Student: How does a nanobody grip a site where aromatic rings and small nonpolar side chains lie among charges of both signs? The target is a DUF6879 domain-containing protein from Pseudonocardiaceae.

Target: MTPDEYFADHAENFWRTDDSGCWKLERQQHFVESGDTSWDAFTAGDWPKALRLLEERRQKVADYEKRIARHGFEVRRVRVVEEPISPYLLWELNSLHIRRQVGGKIRVVDGAAAADLEREEVLPELFILGRKVIYQVLYTENGELEGARKSEDPGLIHHWTATVRRLYDDGEDLRTFFAREVAGRRLSPTC

Starting nanobody: QVQLVETGGGLVQAGGSLRLSCAASGRSFDFMTMAWFRQAPGTEREFVALINSLGDTIYADSVKGRFVISRDNDKNMAYLQMNSLKSEDTAIYYCGAVYFVPSRLRLRPSAYKYWGQGTQVTVSS

Here is the predicted structure of the unmutated complex.
């Protein structure tokens, strides 16, 4: 699937997610955030503007989380964080922190723990919608979205849901991680 | 498939205001980037404003400070409030939509997949 096909298919299926919920696994330490004005400000070297733009989204993110709850499912995200924390990740973790504060379910997995699992099976970029569909999200080496591979295979969905659930259950709540490792830090972007 | 319908165009005197509306079909509106473009006779379709799924906005320099784009995800509506209208704002205004657009292409009409039929705005002096 192309990037636009992936987003369109995801949008069509997301609000029909069953009670197994959504699971998102983010493994890569850098992505290009096309169309994000806060990311544009960050890469232009304007950290105060980047943070202000993230904060301005708070109410819309809160409304989105309320809508999910009214549909009767949950969205759980696992974010793998390697040390040292990259400039991209410092920006992203500020964005995710806002989502966590308004009800998003986000846990951090240490890079070493992820690497241990990767000795047996590579951890892909995943977005799972209930028991119905799994997307392997595809990125270039530079972190640009290339599209996705879609599967509706119940065995594949079950396998990866179990894997991401285990990572989530063993992960650290983003609020705790953020307060310890991120809060108060300022970075000049490397763009 | 997403269908878009523009309304709110008309004749207005310079200095006046108009509000354009874009109604979208379907249940996937809140994931889309919505944009307004305009086309005067003998010209190419030019970017006016966009609002992405996160609510971020970008404006063409020629309209910045005068036009305000907004969206209502509950009603599947995008809006363009046009104030302090000038004769050079006379054009057919088109609503465009897309699920994903790279930052480098977001001002280009070719990046948008869904279009309305347009609504005429005429500003008299």

Tutor: It has to cover the nonpolar surface while giving nearby charges a partner or access to water. Numbering each chain sequentially, the nanobody's F31, Y99 and F100 lie along the target helix bearing F7 and A11, while its CDR2 meets target D36, T37 and R57. All structures and outcomes here come from computation, with no experimental test.

Student: What happens with F to L at position 31 and F to V at position 100?

Tutor: This mutant ranks lower than the baseline, our starting design. F31 in CDR1 rests against target H10, A11, F14 and W15, and F100 in CDR3 against target P3, F7, S34 and L145. Smaller side chains may leave these surfaces uncovered, but the mutant has no reliable placement.

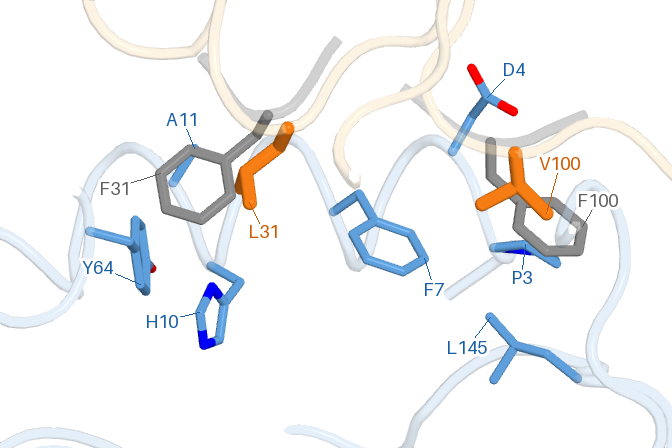
F to L at 31 and F to V at 100 near target F7, H10 and A11, with old side chains gray, new ones orange and target residues blue. Throughout, dashed lines are the polar contacts of just the one model drawn; some don't hold up in repeat predictions, and the text doesn't count them.

Student: And S to R at position 28 with D to E at position 30?

Tutor: That scores far below the baseline. In CDR1, S28 touches target A11 and D30 forms a salt bridge with target R67. The new contacts are uncertain. Glutamate keeps the charge, so arginine's bulk is a suspect, though unproven.

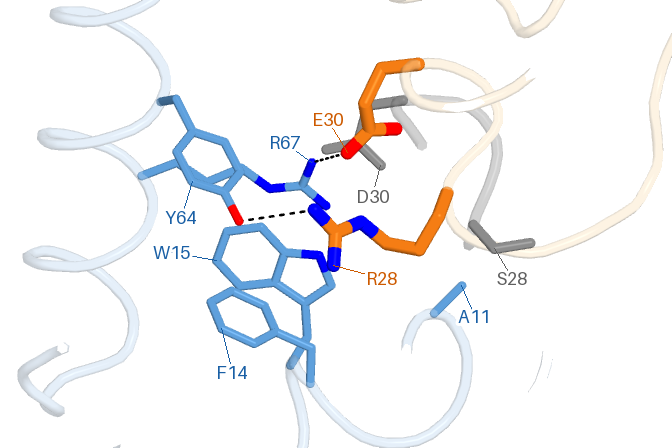
S to R at 28 and D to E at 30 near target A11, W15 and R67.

Student: S to N at position 28 with L to Y at position 54?

Tutor: The pair is predicted to be damaging. Both side chains grow, one beside target A11, the other where CDR2 leans on target D36 and R57. Crowding is possible, but no dependable pose shows it.

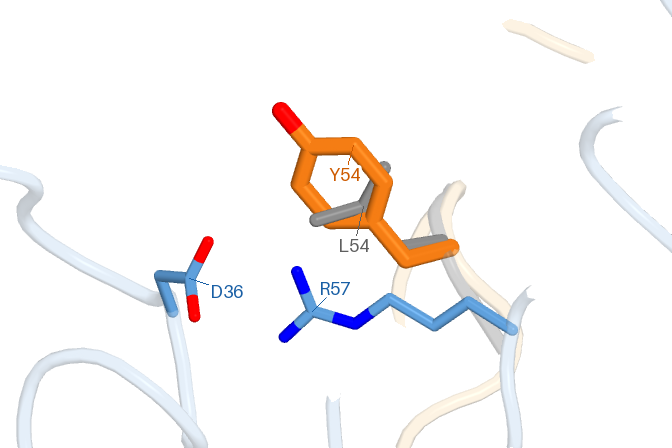
L to Y at 54 beside target D36 and R57.

Student: What about S to T at position 28 and Y to D at position 99?

Tutor: It ranks far lower, and its binding mode is unresolved. Threonine adds a branch near target A11. Aspartate replaces a ring covering target F7, A8 and A11 with a charge, probably a poor match for that nonpolar patch.

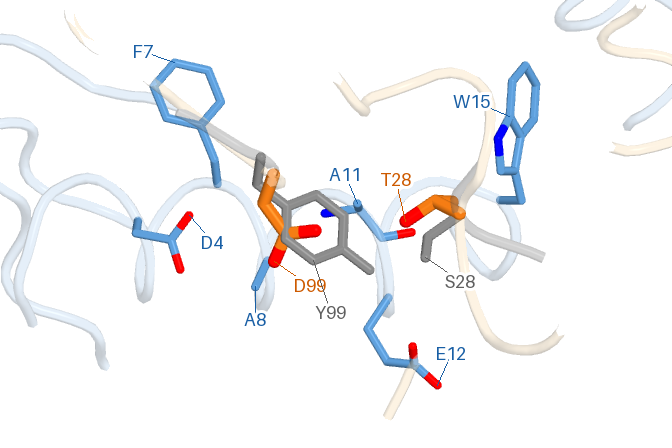
S to T at 28 and Y to D at 99, overlaid on the earlier pose near target F7, A8 and A11.

Student: Y to P at position 99 with F to V at position 100?

Tutor: These are predicted to be severely damaging. Both original residues cover target F7 and make backbone hydrogen bonds to target D4. The edits remove both rings, and proline has no backbone NH to donate. Either could matter, but the new arrangement is unclear.

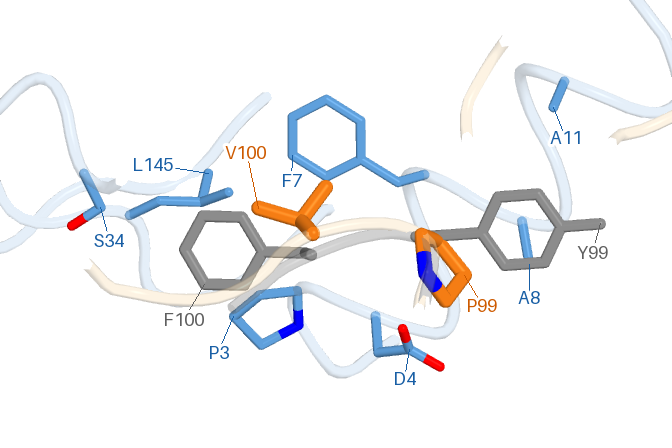
Y to P at 99 and F to V at 100, overlaid on the earlier pose near target D4 and F7.

Student: D to P at position 30 with Y to F at position 99?

Tutor: The mutant falls far below the baseline and cannot be placed reliably. Phenylalanine keeps a ring for target F7, whereas proline gives up the charge paired with target R67 and constrains CDR1. Their effects cannot be separated here.

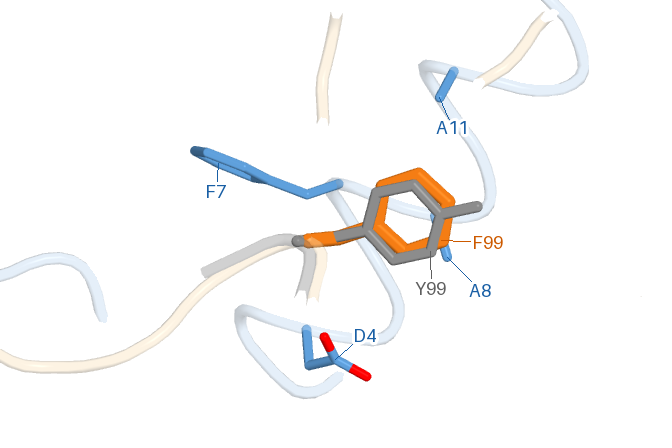
Y to F at 99 near target D4, F7, A8 and A11.

Student: G to R at position 55 and S to N at position 103?

Tutor: They rank much lower. G55 in CDR2 just grazes target K60, and S103 in CDR3 hydrogen-bonds to the backbone of target G35. Arginine might be repelled by that lysine, and asparagine might fit poorly, but the pose is too uncertain to tell.

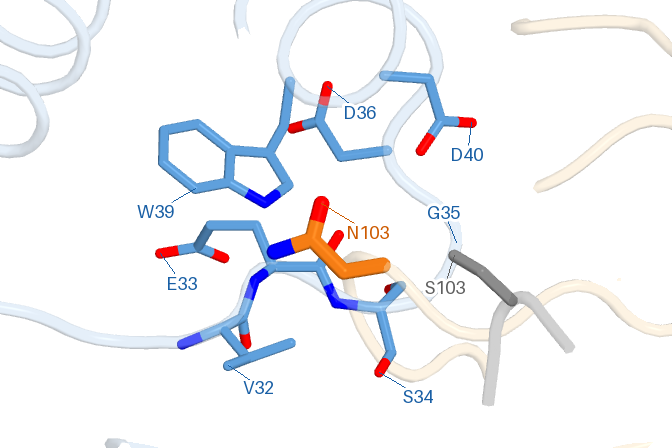
S to N at 103, overlaid on the earlier pose near target S34, G35 and D36.

Student: Y to F at position 99 with F to Y at position 100?

Tutor: This exchange is predicted to be advantageous and becomes the baseline. F99 keeps the packing on target F7, A8 and A11, and both backbone bonds to target D4 survive. Y100 still covers target P3, F7 and L145, but now packs against D4 instead of S34. Plausibly, a hydroxyl suits that polar edge better than the nonpolar patch, though neither edit is isolated.

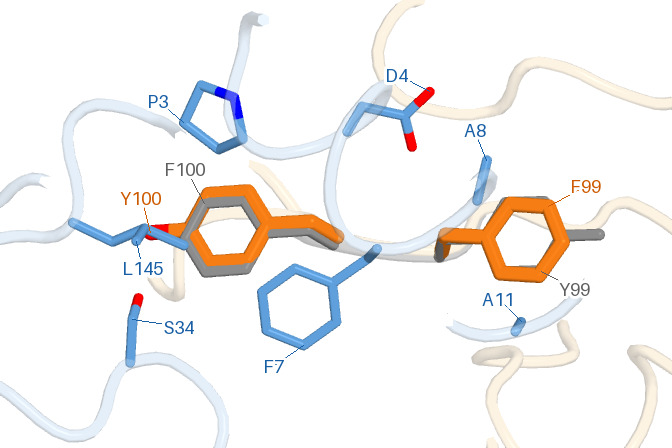
Y to F at 99 and F to Y at 100 around target P3, D4 and F7.

Student: From there, D to N at position 30 and S to K at position 53?

Tutor: It scores above the baseline, so both edits carry forward. N30 trades the salt bridge for hydrogen bonds to target R67 and W15, and packs against W15. An amide can donate as well as accept, which may suit this spot. Position 53 shifts from brushing target K60 to brushing target F7. Elsewhere, the binder's F31 reaches target Y64 and its S28 bonds to target A11's backbone, while CDR3's backbone bonds to target D4 disappear.

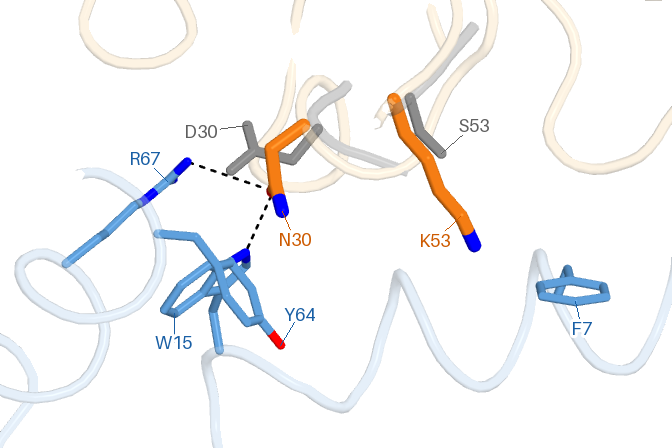
D to N at 30 and S to K at 53 near target F7, W15 and R67.

Student: R to I at position 27 with N to T at position 30?

Tutor: The ranking drops sharply. R27 packs on target W15 and bonds to it through the backbone, while I27 makes no lasting contact. T30 keeps a hydrogen bond to target R67 but loses W15, and the binder's S28 leaves target A11. CDR1 seems to loosen, which the restored CDR3 bonds to target D4 do not offset.

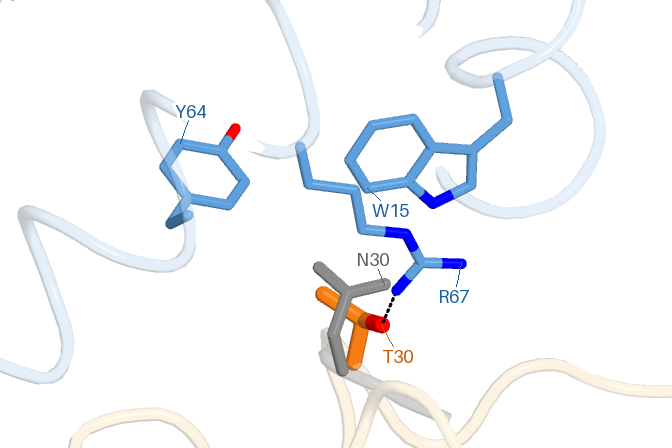
N to T at 30 near target W15, Y64 and R67.

Student: S to G at position 28 and M to L at position 32?

Tutor: This mutant ranks higher and is the new baseline. G28 only skims target A11 and W15, giving up serine's hydrogen bond, and neither residue at 32 steadily touches the target. The binder also loses its hydrogen bonds from R27 to target W15 and from N30 to target R67. Contacts do not explain the gain, though the loop might settle more comfortably.

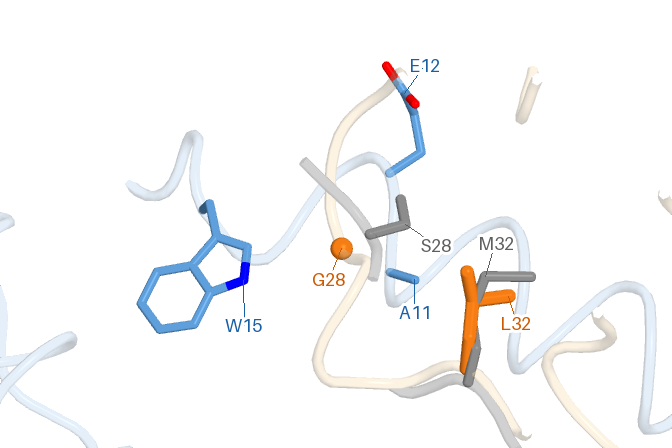
S to G at 28 and M to L at 32, with target A11, E12 and W15.

Student: L to D at position 54 with K to H at position 113?

Tutor: That is predicted to be very damaging. D54 still touches target R57 but puts a negative charge near target D36. In CDR3, H113 reduces lysine's salt bridge with target D4 to a hydrogen bond. Both changes probably worsen the charge match.

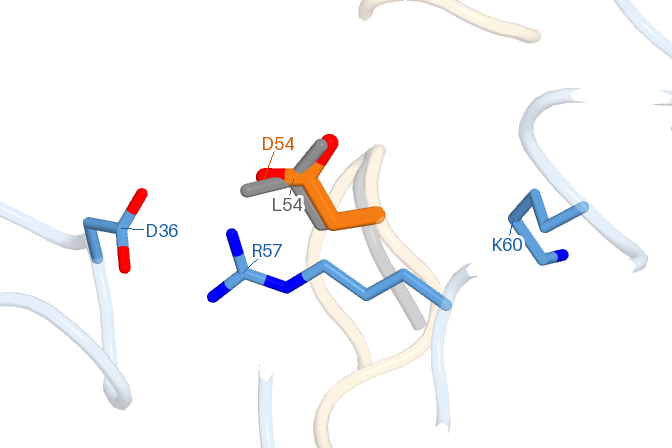
L to D at 54 near target D36, R57 and K60.

Student: D to G at position 56 and Y to W at position 100?

Tutor: The result scores below the baseline. Although near target D36, the binder's D56 hydrogen-bonds to target T37 and pairs with target R57, and glycine loses all this. W100 keeps target P3, F7 and L145 but no longer packs on D4. Either loss could contribute.

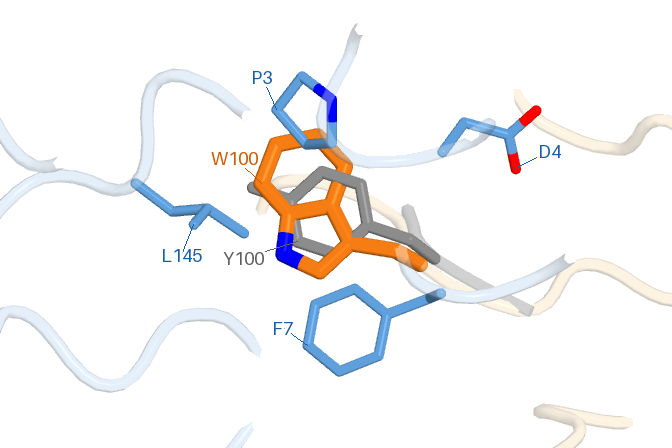
Y to W at 100 near target P3, D4, F7 and L145.

Student: R to W at position 27 with G to F at position 28?

Tutor: It ranks far lower. W27 removes a positive charge beside target R16 and spreads over target A11, E12, W15 and R16, while F28 meets A11. Yet the binder's Y100 loses target D4 and its S103 loses target S34. Perhaps the bulk in CDR1 shifts CDR3.

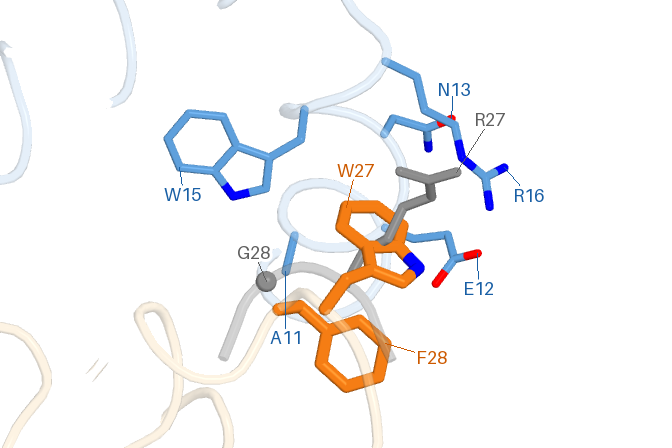
R to W at 27 and G to F at 28 near target A11, W15 and R16.

Student: N to P at position 30 and S to D at position 110?

Tutor: Together they are predicted to be damaging. P30 packs against target W15 and R67 but loses the hydrogen bond to W15, and position 110 has no steady contact either way. The binder's N73 and D74 gain target R67 and its R27 bonds to W15, while Y100 loses target D4. These mixed changes leave the cause unclear.

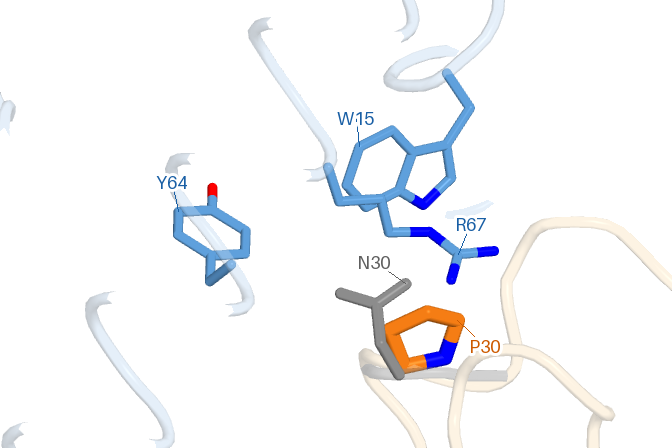
N to P at 30 near target W15, Y64 and R67.

Student: G to P at position 28 with F to Y at position 99?

Tutor: This scores far below the baseline. Y99 covers the same target residues as F99. P28 presses on target A11, E12 and W15, while the binder's R27 loses target R16 and its F31 loses target H10. That suggests a distorted CDR1, without clearing the tyrosine.

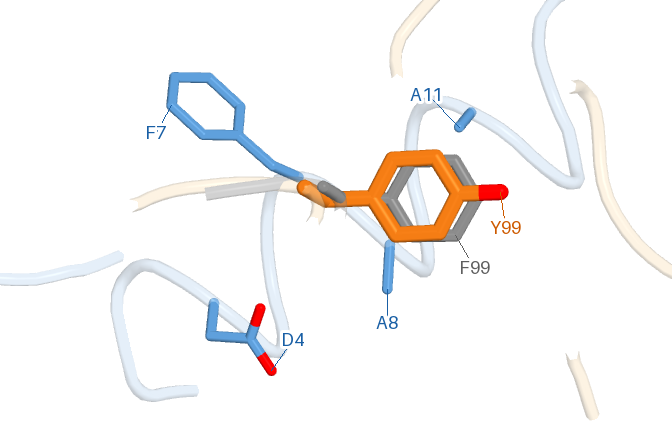
F to Y at 99 near target F7, A8 and A11.

Student: D to S at position 56 with Y to R at position 100?

Tutor: Those are predicted to be highly damaging, with no trustworthy pose. Serine cannot keep the salt bridge to target R57, and arginine probably replaces the ring poorly over target P3, F7 and L145.

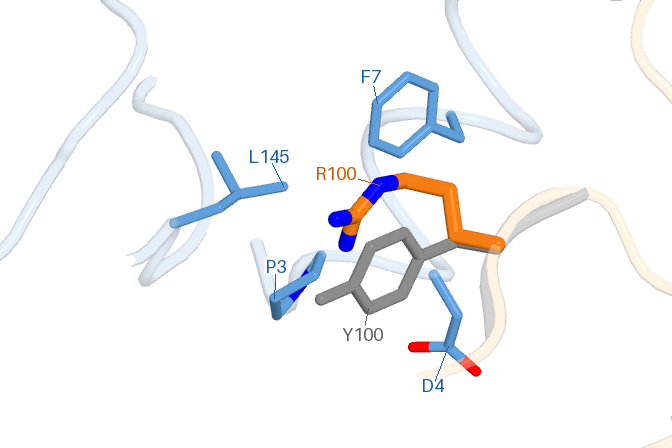
Y to R at 100, overlaid on the earlier pose near target P3, D4, F7 and L145.

Student: Which design comes out best overall?

Tutor: The one carrying G28, N30, L32, K53, F99 and Y100. It ranks far above the start, and its predicted interface is confident.

Final nanobody: QVQLVETGGGLVQAGGSLRLSCAASGRGFNFLTMAWFRQAPGTEREFVALINKLGDTIYADSVKGRFVISRDNDKNMAYLQMNSLKSEDTAIYYCGAVFYVPSRLRLRPSAYKYWGQGTQVTVSS

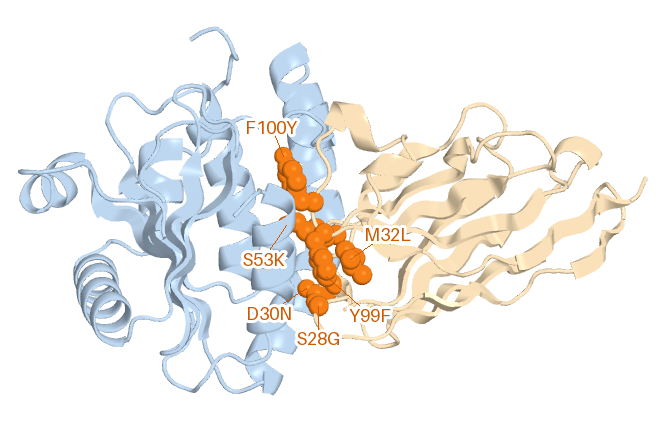
The whole final complex, with the target pale blue, the binder pale orange and side chains differing from the start as orange spheres.

Student: So what does this target want from a binder?

Tutor: The predictions favor an aromatic core: F31 against target H10, A11, F14, W15 and Y64, F99 over target F7, A8 and A11, and Y100 over target P3, D4, F7 and L145. Around it, they favor an amide at 30 for target W15, leucine at 54 and an acid at 56 for target R57, and lysine at 113 for target D4. They disfavor mutants that remove the core rings, put bulk or proline at 28, add an acid at 54 or break those salt bridges. Since the edits come in pairs, each single-position preference remains an inference.